# Substitutions in a minibinder against a Chromobacteriaceae helix-turn-helix protein

The target is a helix-turn-helix protein from Chromobacteriaceae, possibly a single domain of it.

Target sequence: MNMGTRIREEREALGLTQEELARRAGVSRTMISEIEKDPNRGTTRLVAIARALKVEPAYLESGKEPKHPAIDPLASYVSASSLDDLAQKLIGKGDKEIAKLLQRILELKSRK

Starting binder sequence: SPERARIPLKLGVTLDLALYPDGRLTATVNGEVLPLEQDVEEDERDDRQLHRFTPEDDEGNRLVFTVRRDGDRVTFNAVLWPARPRQ

Structure prediction before any mutation:
């Protein structure tokens, strides 16, 4: 697996478009598209892209662990291989922030 | 026919998910159906489909659910994104 493929996989796992990733990383969408397509293309913006993806730059560049920073800003991030697996992981995390967000959305819907 | 999961969360919130055969994901929170609008990306370069469902509050905080289909494999992701600063 090359850097471009790892960038694409992480972007898709976060639900980001190429334009959204580019905006968060401070680069052009064209740069993201070219990096994802060309396995031999390097970039001077690796650290910015890695920060936007919430992963270590070394993981993107060479696949070297750890994938995530020691302090994980995406504490509610979950990846799963089935709907039941997703459910078990979300329950296990016990994350109040997801519940707070869903409560607020529900409250806003009911005020109409 | 849809595959379903019930997710008791904190604060008395129960999230119910339904996955349809076409890859569409729906969500019900404490019996109330959330908006069903979804983005779909198809990319012929790598034979993938991505369904994205992004409930968002009035401050811009987003819960992003994705269902990625790679041939016979399906991958689920859930990510909480805090609101971006306003410009």
């Amino acid at each position: 697996m090359n850097m471009g493929t790892r960038i694409r996989e992480e972007r898709e796992a976060l639900g980001l478009t190429q334009e959204e990733l580019a905006r968060r990383a401070g680069v052009s969408r064209t740069m993201i598209s070219e990096i994802e397509k060309d396995p031999n293309r390097g970039t001077t913006r690796l650290v910015a892209i890695a920060r936007a993806l919430k992963v270590e730059p070394a993981y993107l560049e060479s696949g070297k662990e750890p994938k995530h920073p020691a302090i994980d800003p995406l504490a509610s991030y979950v990846s799963a291989s089935s709907l039941d697996d997703l459910a078990q992981k979300l329950i296990g995390k016990g994350d109040k922030e997801i519940a707070k967000l869903l409560q607020r959305i529900l409250e806003l819907k009911s005020r109409k | 026919s849809p595959e379903r999961a019930r997710i008791p969360l904190k604060l008395g919130v129960t999230l119910d998910l339904a996955l349809y055969p076409d890859g569409r994901l729906t969500a019900t929170v404490n019996g109330e159906v959330l908006p069903l609008e979804q983005d779909v990306e198809e990319d012929e370069r790598d034979d993938r489909q991505l369904h994205r469902f992004t409930p968002e509050d009035d401050e811009g905080n987003r819960l992003v659910f994705t269902v990625r289909r790679d041939g016979d494999r399906v991958t689920f992701n859930a990510v909480l994104w805090p609101a971006r600063p306003r410009q």

All structures and outcomes here are computed predictions, with no laboratory measurement behind them.

## Design 1

The starting binder, the current lead, takes alanine 5 to glutamine, asparagine 30 to arginine and aspartate 58 to threonine. Ala5 packs against target Leu83, Asn30 grazes target Leu106, and Asp58 forms a salt bridge with target Arg104. The set is predicted to destabilize the complex greatly. No reliable pose emerges; crowding at position 5 may contribute.

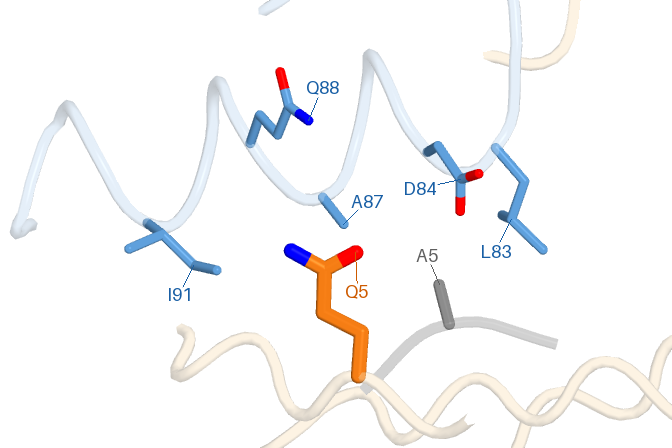
Alanine 5 to glutamine, overlaid on the earlier pose near target Leu83 and Ala87, with the old side chain gray, the new orange and target residues blue. Here and below, any dashes link polar atoms that lie close in one sampled model; the text follows the consensus of the predictions, so the two can differ.

## Design 2

The substitutions are leucine 17 to lysine, arginine 48 to glutamine and leucine 63 to methionine. On the target, Leu17 contacts Leu83, Arg48 pairs with Glu12, and Leu63 meets Ile98 and Leu102. A large destabilization is predicted. The pose is uncertain, but lysine probably suits the hydrophobic site poorly.

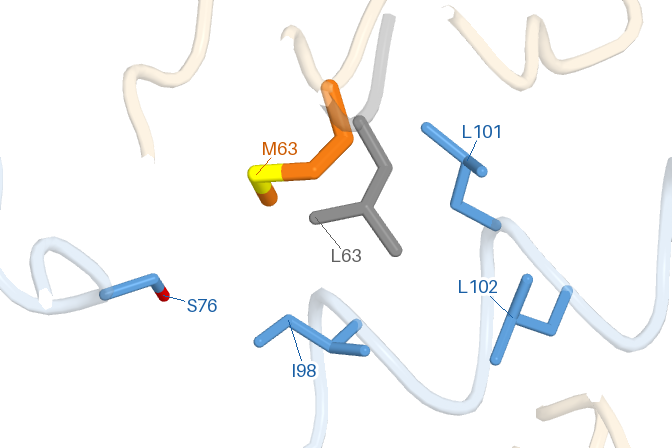
Leucine 63 to methionine, overlaid near target Ile98 and Leu102.

## Design 3

This design combines leucine 9 to tyrosine, valine 64 to methionine and alanine 78 to asparagine. Leu9 rests on target Ala99, Val64 brushes target Leu14 and Gly15, and Ala78 hydrogen-bonds to target Val78, backbone to backbone. The complex is predicted to be strongly destabilized. No dependable pose results, and the larger side chains may not fit.

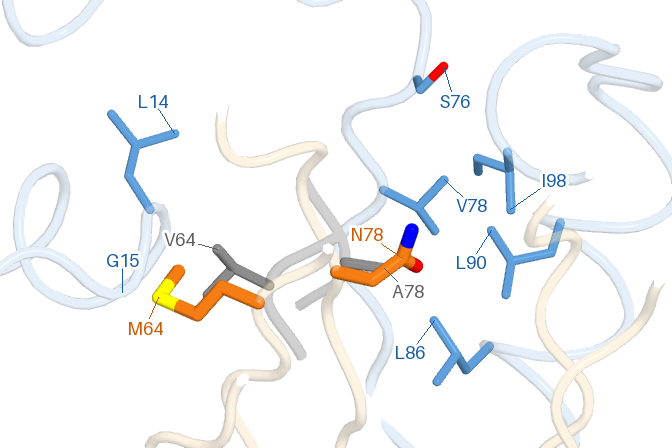
Alanine 78 to asparagine and valine 64 to methionine, overlaid near target Gly15, Val78 and Leu86.

## Design 4

Here the binder takes glutamate 3 to leucine, arginine 52 to glutamate and valine 79 to leucine. On the target, Glu3 touches Leu83 near the like-charged Asp84, Arg52 lies against Gly15, and Val79 meets Leu14 and Tyr77. Together they are predicted to destabilize the complex. Without a trustworthy pose, the cause is unresolved.

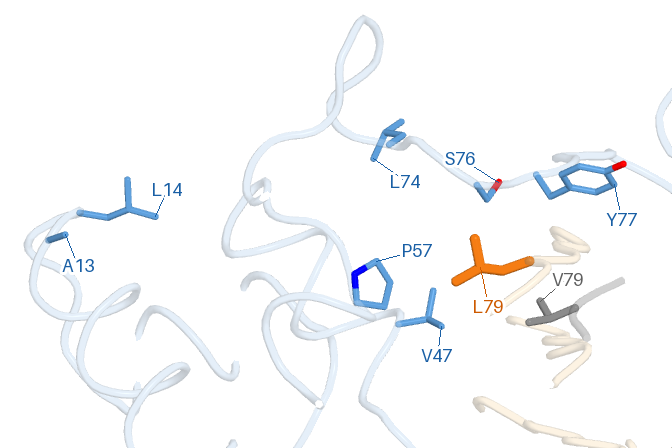
Valine 79 to leucine near target Leu14 and Tyr77.

## Design 5

The changes are arginine 6 to lysine, glutamate 59 to arginine and arginine 84 to threonine. Arg6 grazes target Ile91, Glu59 pairs with target Arg104, and Arg84 lies near target Arg23 and Arg24. Predicted stability is essentially unchanged, and the lead stays. Positions 59 and 84 lose steady contact, while binder Arg62 pairs with target Glu20. Reduced repulsion and this new salt bridge may offset the lost one.

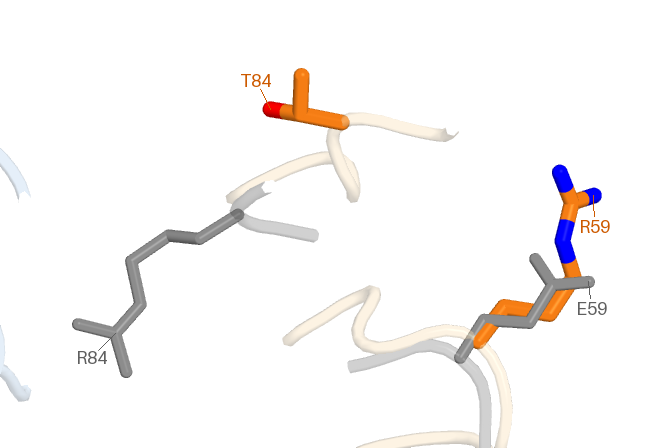
Arginine 84 to threonine and glutamate 59 to arginine, with the old binder overlaid on the new pose and no target residue close enough to draw.

## Design 6

This design carries arginine 4 to glycine, valine 33 to threonine and leucine 34 to phenylalanine. On the target, Arg4 skims Leu83 and Asp84, Leu34 skims Leu102 and Ile105, and Val33 makes a backbone hydrogen bond with Lys109. The prediction is a marked destabilization. The binder cannot be placed reliably; glycine may loosen its first strand.

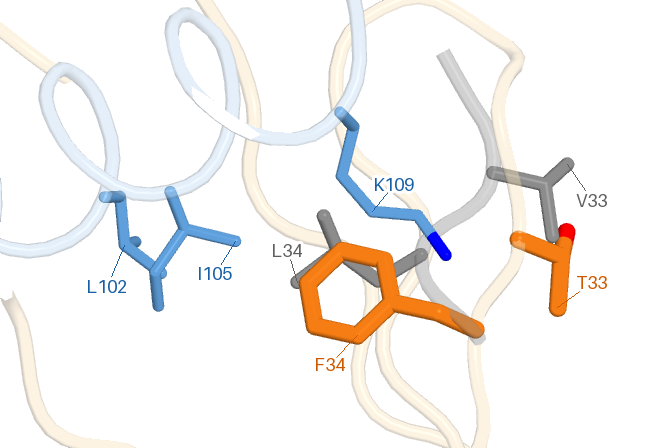
Leucine 34 to phenylalanine and valine 33 to threonine near target Ile105 and Lys109.

## Design 7

Glutamate 3 to leucine returns, with leucine 15 to methionine and glutamate 56 to aspartate. Glu3 contacts target Leu83, Leu15 packs against target Leu102, and Glu56 brushes target Ile105. These are predicted to destabilize the complex. The pose is uncertain, and Leu3, shared with design 4, is only a suspect.

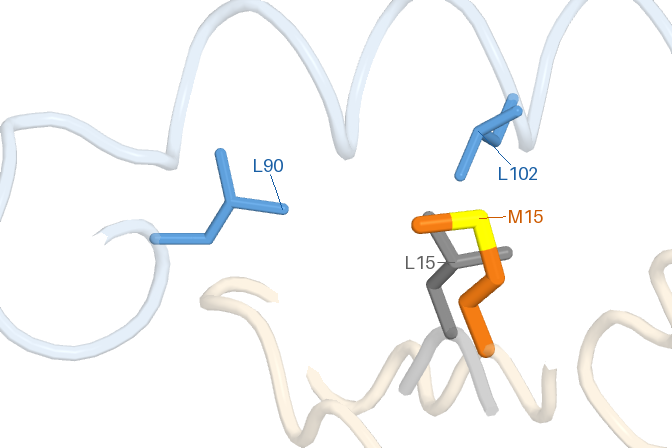
Leucine 15 to methionine near target Leu90 and Leu102.

## Design 8

The substitutions are glutamate 3 to serine, glutamate 41 to isoleucine and phenylalanine 76 to tyrosine. Glu3 touches target Leu83 and Glu41 grazes target Arg11. Phe76 pairs its backbone with target Ala80 and covers target Ser81, Ser82, Leu83 and Leu86. Destabilization is predicted. Tyr76 keeps all these contacts, whereas Ser3 hardly reaches target Leu83 and Ile41 loses steady contact, so the cost may lie in removing the glutamates.

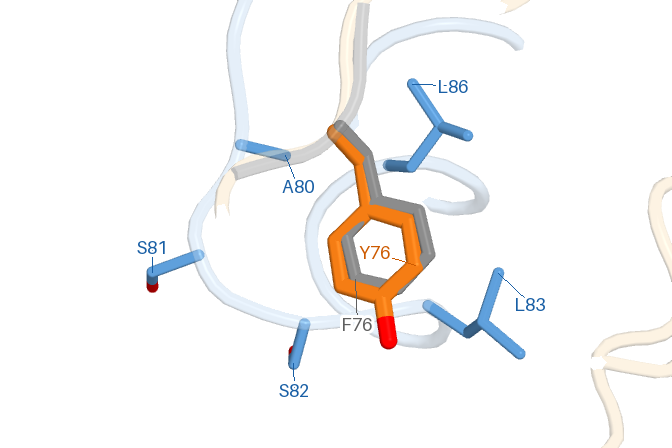
Phenylalanine 76 to tyrosine near target Ala80, Leu83 and Leu86.

## Design 9

This design brings isoleucine 7 to leucine, aspartate 57 to proline and glutamate 59 to leucine. Ile7 packs against target Ala87 and Leu90, and both acids pair with target Arg104. Predicted stability barely moves, leaving the lead in place. On the target, Leu7 adds Ile91, Pro57 meets Leu108, and Leu59 spreads over Leu101, Arg104, Ile105 and Leu108. Hydrophobic packing apparently compensates for lost salt bridges.

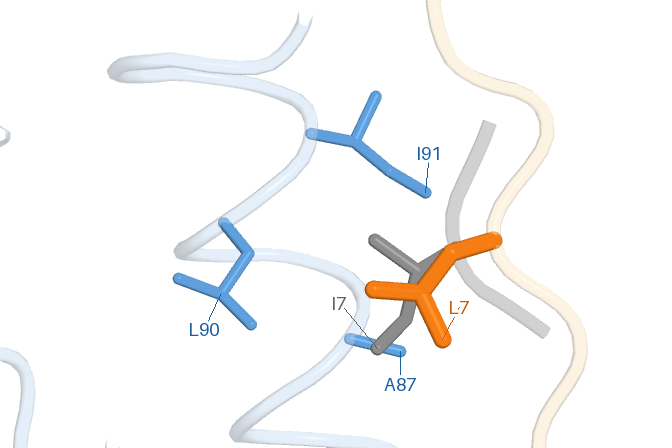
Isoleucine 7 to leucine near target Ala87, Leu90 and Ile91.

## Design 10

The binder takes valine 13 to glycine, leucine 63 to phenylalanine and phenylalanine 76 to arginine. On the target, Val13 contacts Ala99, Leu102 and Gln103, Leu63 contacts Ile98 and Leu102, and Phe76 covers Leu83 and Leu86. The set is predicted to destabilize the complex severely. No credible pose remains, plausibly because glycine removes packing and arginine brings charge to a nonpolar patch.

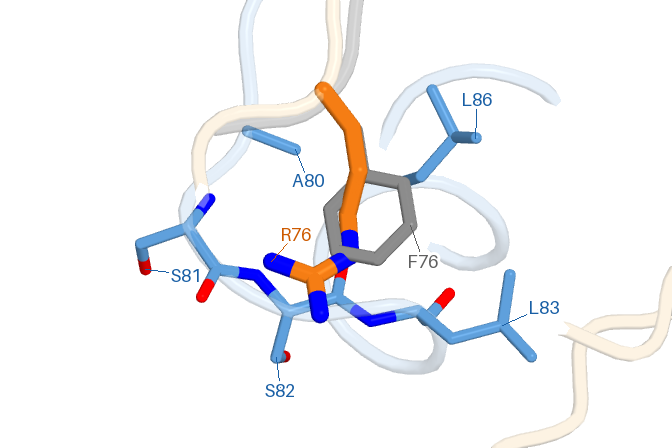
Phenylalanine 76 to arginine, overlaid near target Leu83 and Leu86.

## Design 11

The changes are proline 8 to valine, leucine 50 to asparagine and alanine 78 to leucine. Pro8 rests on target Ile91, Leu50 brushes target Glu12, and Ala78 pairs with the backbone of target Val78. The complex is predicted to be destabilized. The pose is unreliable, but as in design 3, bulk at position 78 may obstruct strand pairing.

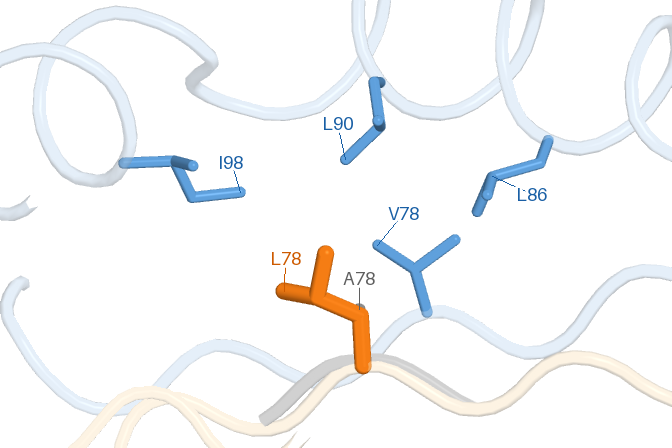
Alanine 78 to leucine near target Val78, Leu86 and Leu90.

## Design 12

This design combines arginine 45 to glutamate, arginine 48 to histidine and aspartate 58 to valine. Both arginines lie near target Arg8; Arg45 also touches target Lys37, and Arg48 pairs with target Glu12. Asp58 meets target Arg104 and Leu108. The combination is predicted to destabilize the complex. Glu45 makes no steady contact, His48 only grazes target Arg8, and Val58 keeps just target Leu108. Binder Asp43 also releases target Arg8, so lost salt bridges may outweigh the relieved repulsion.

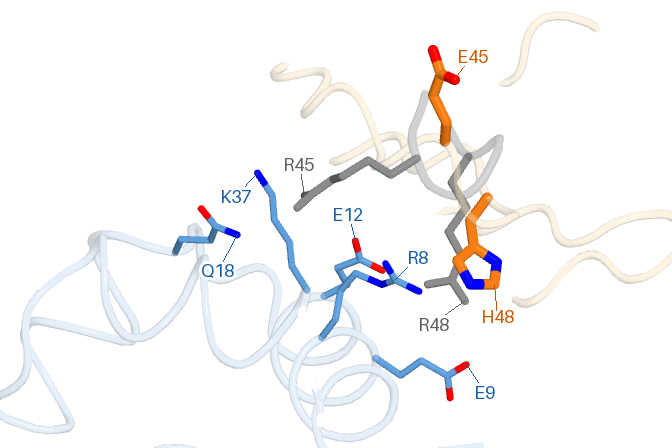
Arginine 48 to histidine and arginine 45 to glutamate near target Arg8, Glu12 and Lys37.

## Design 13

The substitutions are alanine 5 to methionine, glutamate 32 to aspartate and leucine 50 to valine. On the target, Ala5 contacts Leu83, Glu32 contacts Leu106 and pairs with Lys109, and Leu50 skims Glu12. A less stable complex is predicted. The pose is uncertain; methionine may crowd its site, or aspartate may fall short of the lysine.

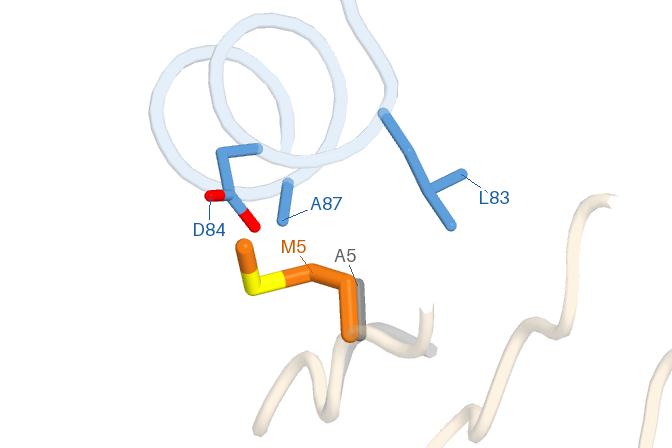
Alanine 5 to methionine, overlaid near target Leu83 and Ala87.

## Design 14

Here the binder takes proline 55 to leucine, phenylalanine 76 to histidine and valine 79 to asparagine. On the target, Pro55 grazes Leu101 and Ile105, Phe76 spans Ala80 to Leu83 plus Leu86, and Val79 contacts Leu14 and Tyr77. The set is predicted to stabilize the complex and becomes the current lead. Asn79 hydrogen-bonds to the backbone of target Ala13 and Leu14, His76 keeps most of the ring's contacts, and Leu55 touches only lightly. Binder Leu34 and Pro35 now pack against target Ile105. Either the hydrogen bonds or this packing could explain the gain.

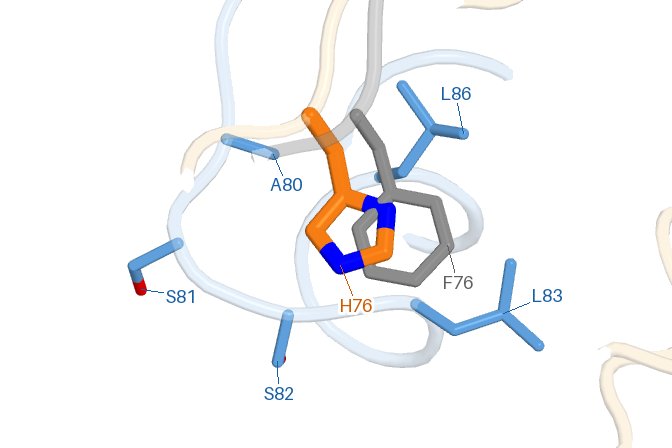
Phenylalanine 76 to histidine near target Ala80, Leu83 and Leu86.

## Design 15

The new lead receives lysine 10 to histidine, aspartate 58 to serine and phenylalanine 65 to methionine. On the target, Lys10 contacts Gly94 and Lys96, Asp58 pairs with Arg104, and Phe65 touches Leu86. Predicted stability stays about level, and the lead is retained. His10 adds a hydrogen bond to the backbone of target Gly94, perhaps offsetting weaker contact from Ser58 and Met65.

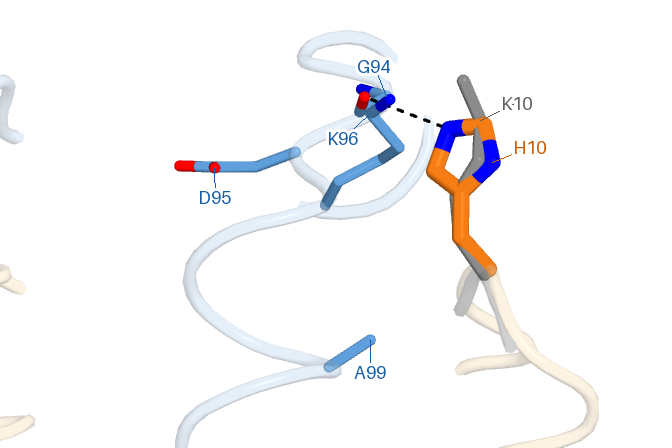
Lysine 10 to histidine near target Gly94 and Lys96.

## Design 16

This design carries aspartate 58 to glutamate, phenylalanine 65 to glycine and leucine 80 to isoleucine. On the target, Asp58 meets Arg104 and Leu108, Phe65 meets Leu86, and Leu80 meets Glu97 and Ile98. A large destabilization is predicted. No reliable pose forms. Since methionine at 65 is tolerated, glycine may remove bulk that supports the binder's sheet.

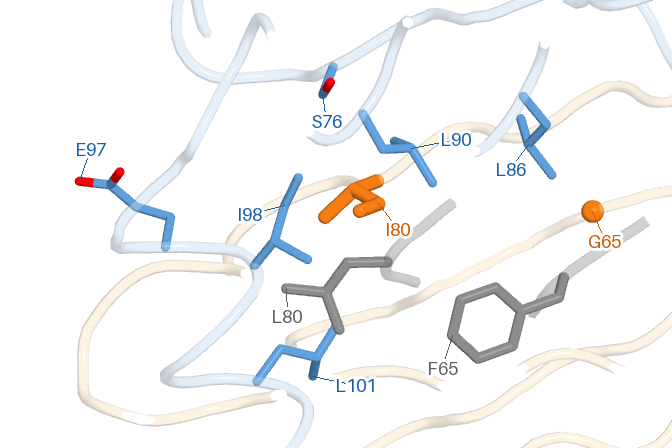
Leucine 80 to isoleucine and phenylalanine 65 to glycine near target Leu86, Glu97 and Ile98.

## Design 17

The changes are leucine 11 to phenylalanine, leucine 34 to phenylalanine and valine 64 to threonine. On the target, Leu11 contacts Ala99, Lys100 and Gln103, Leu34 contacts Ile105 and Leu106, and Val64 contacts Gly15. They are predicted to destabilize the complex. Phe11 reaches target Lys96 and Phe34 reaches target Lys109, but Thr64 disengages. The backbone hydrogen bond from position 11 to target Gln103 disappears, as does the salt bridge between binder Glu41 and target Arg11, and these losses may dominate.

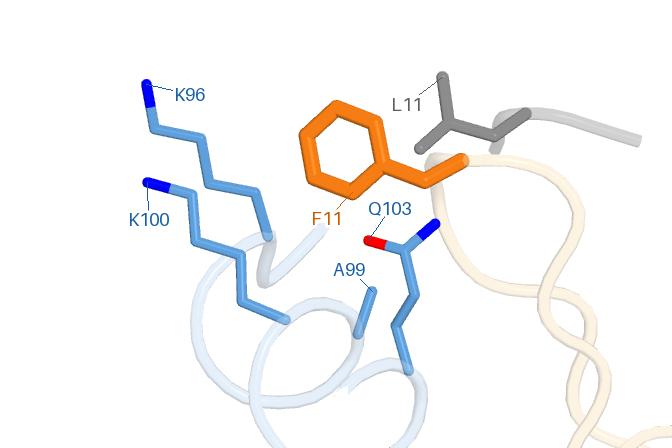
Leucine 11 to phenylalanine near target Lys96, Ala99 and Gln103.

## Design 18

The substitutions are glutamine 49 to glutamate, aspartate 70 to glutamate and histidine 76 to tyrosine. Gln49 has no steady contact, Asp70 lies near target Glu9, and His76 covers target Ala80, Ser82, Leu83 and Leu86. The set is predicted to stabilize the complex greatly and takes the lead. Tyr76 adds target Ser81, and binder Glu3 packs against target Leu83 and hydrogen-bonds to its backbone. The new glutamates gain no contacts, and Asn79 loses its bond to target Ala13. A larger ring may help, but tyrosine also appears in the less stable design 8, and the contacts do not fully explain so large a gain.

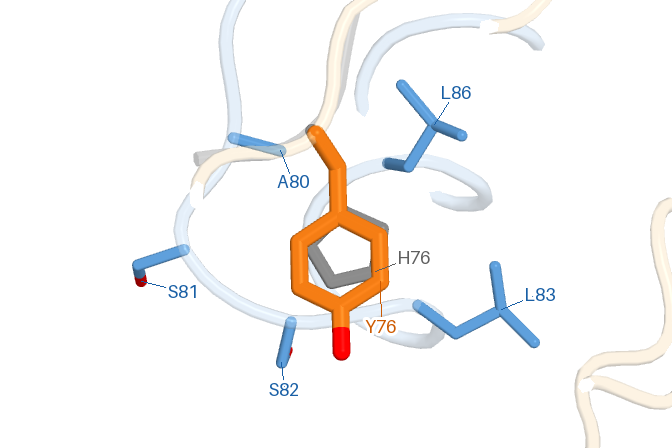
Histidine 76 to tyrosine near target Ser81, Leu83 and Leu86.

## Final design and target preferences

Design 18 is the best overall and is predicted to form a far more stable complex than the starting binder. It carries Leu55 and Asn79 from design 14, plus Glu49, Glu70 and Tyr76.

Final binder sequence: SPERARIPLKLGVTLDLALYPDGRLTATVNGEVLPLEQDVEEDERDDRELHRFTLEDDEGNRLVFTVRREGDRVTYNANLWPARPRQ

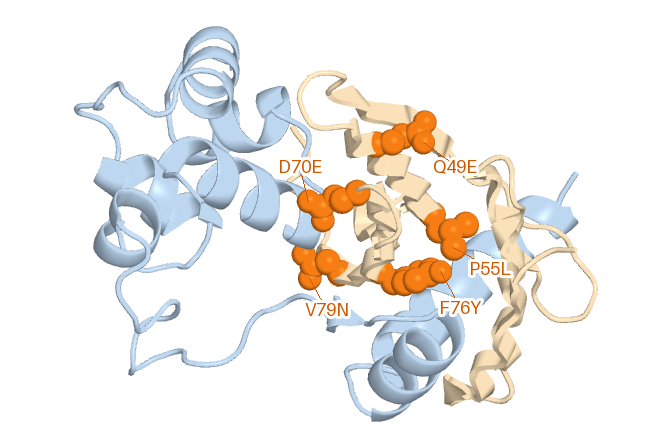
The final complex, with the target pale blue, the binder pale orange and side chains that differ from the start as orange spheres.

Because substitutions come in groups, preferences at single positions are inferences. The predictions favor a binder strand paired with target Val78 and Ala80, with an aromatic ring at 76, a small residue at 78 and a hydrogen-bonding asparagine at 79. The target's hydrophobic helical surfaces suit nonpolar binder residues: Ala5, Ile7 and Leu17 around target Leu83 to Leu90, and Leu11, Val13, Leu15, Leu34 and Leu63 along target Ile98 to Leu106.

Binder Glu3 appears worth keeping, as do acids facing target Arg8 and Arg11 and arginines facing target Glu12. The salt bridges to target Arg104 seem replaceable. The predictions disfavor sets that enlarge positions 5 or 78, put glycine into strands, or place positive charge against target Leu83 and Leu86.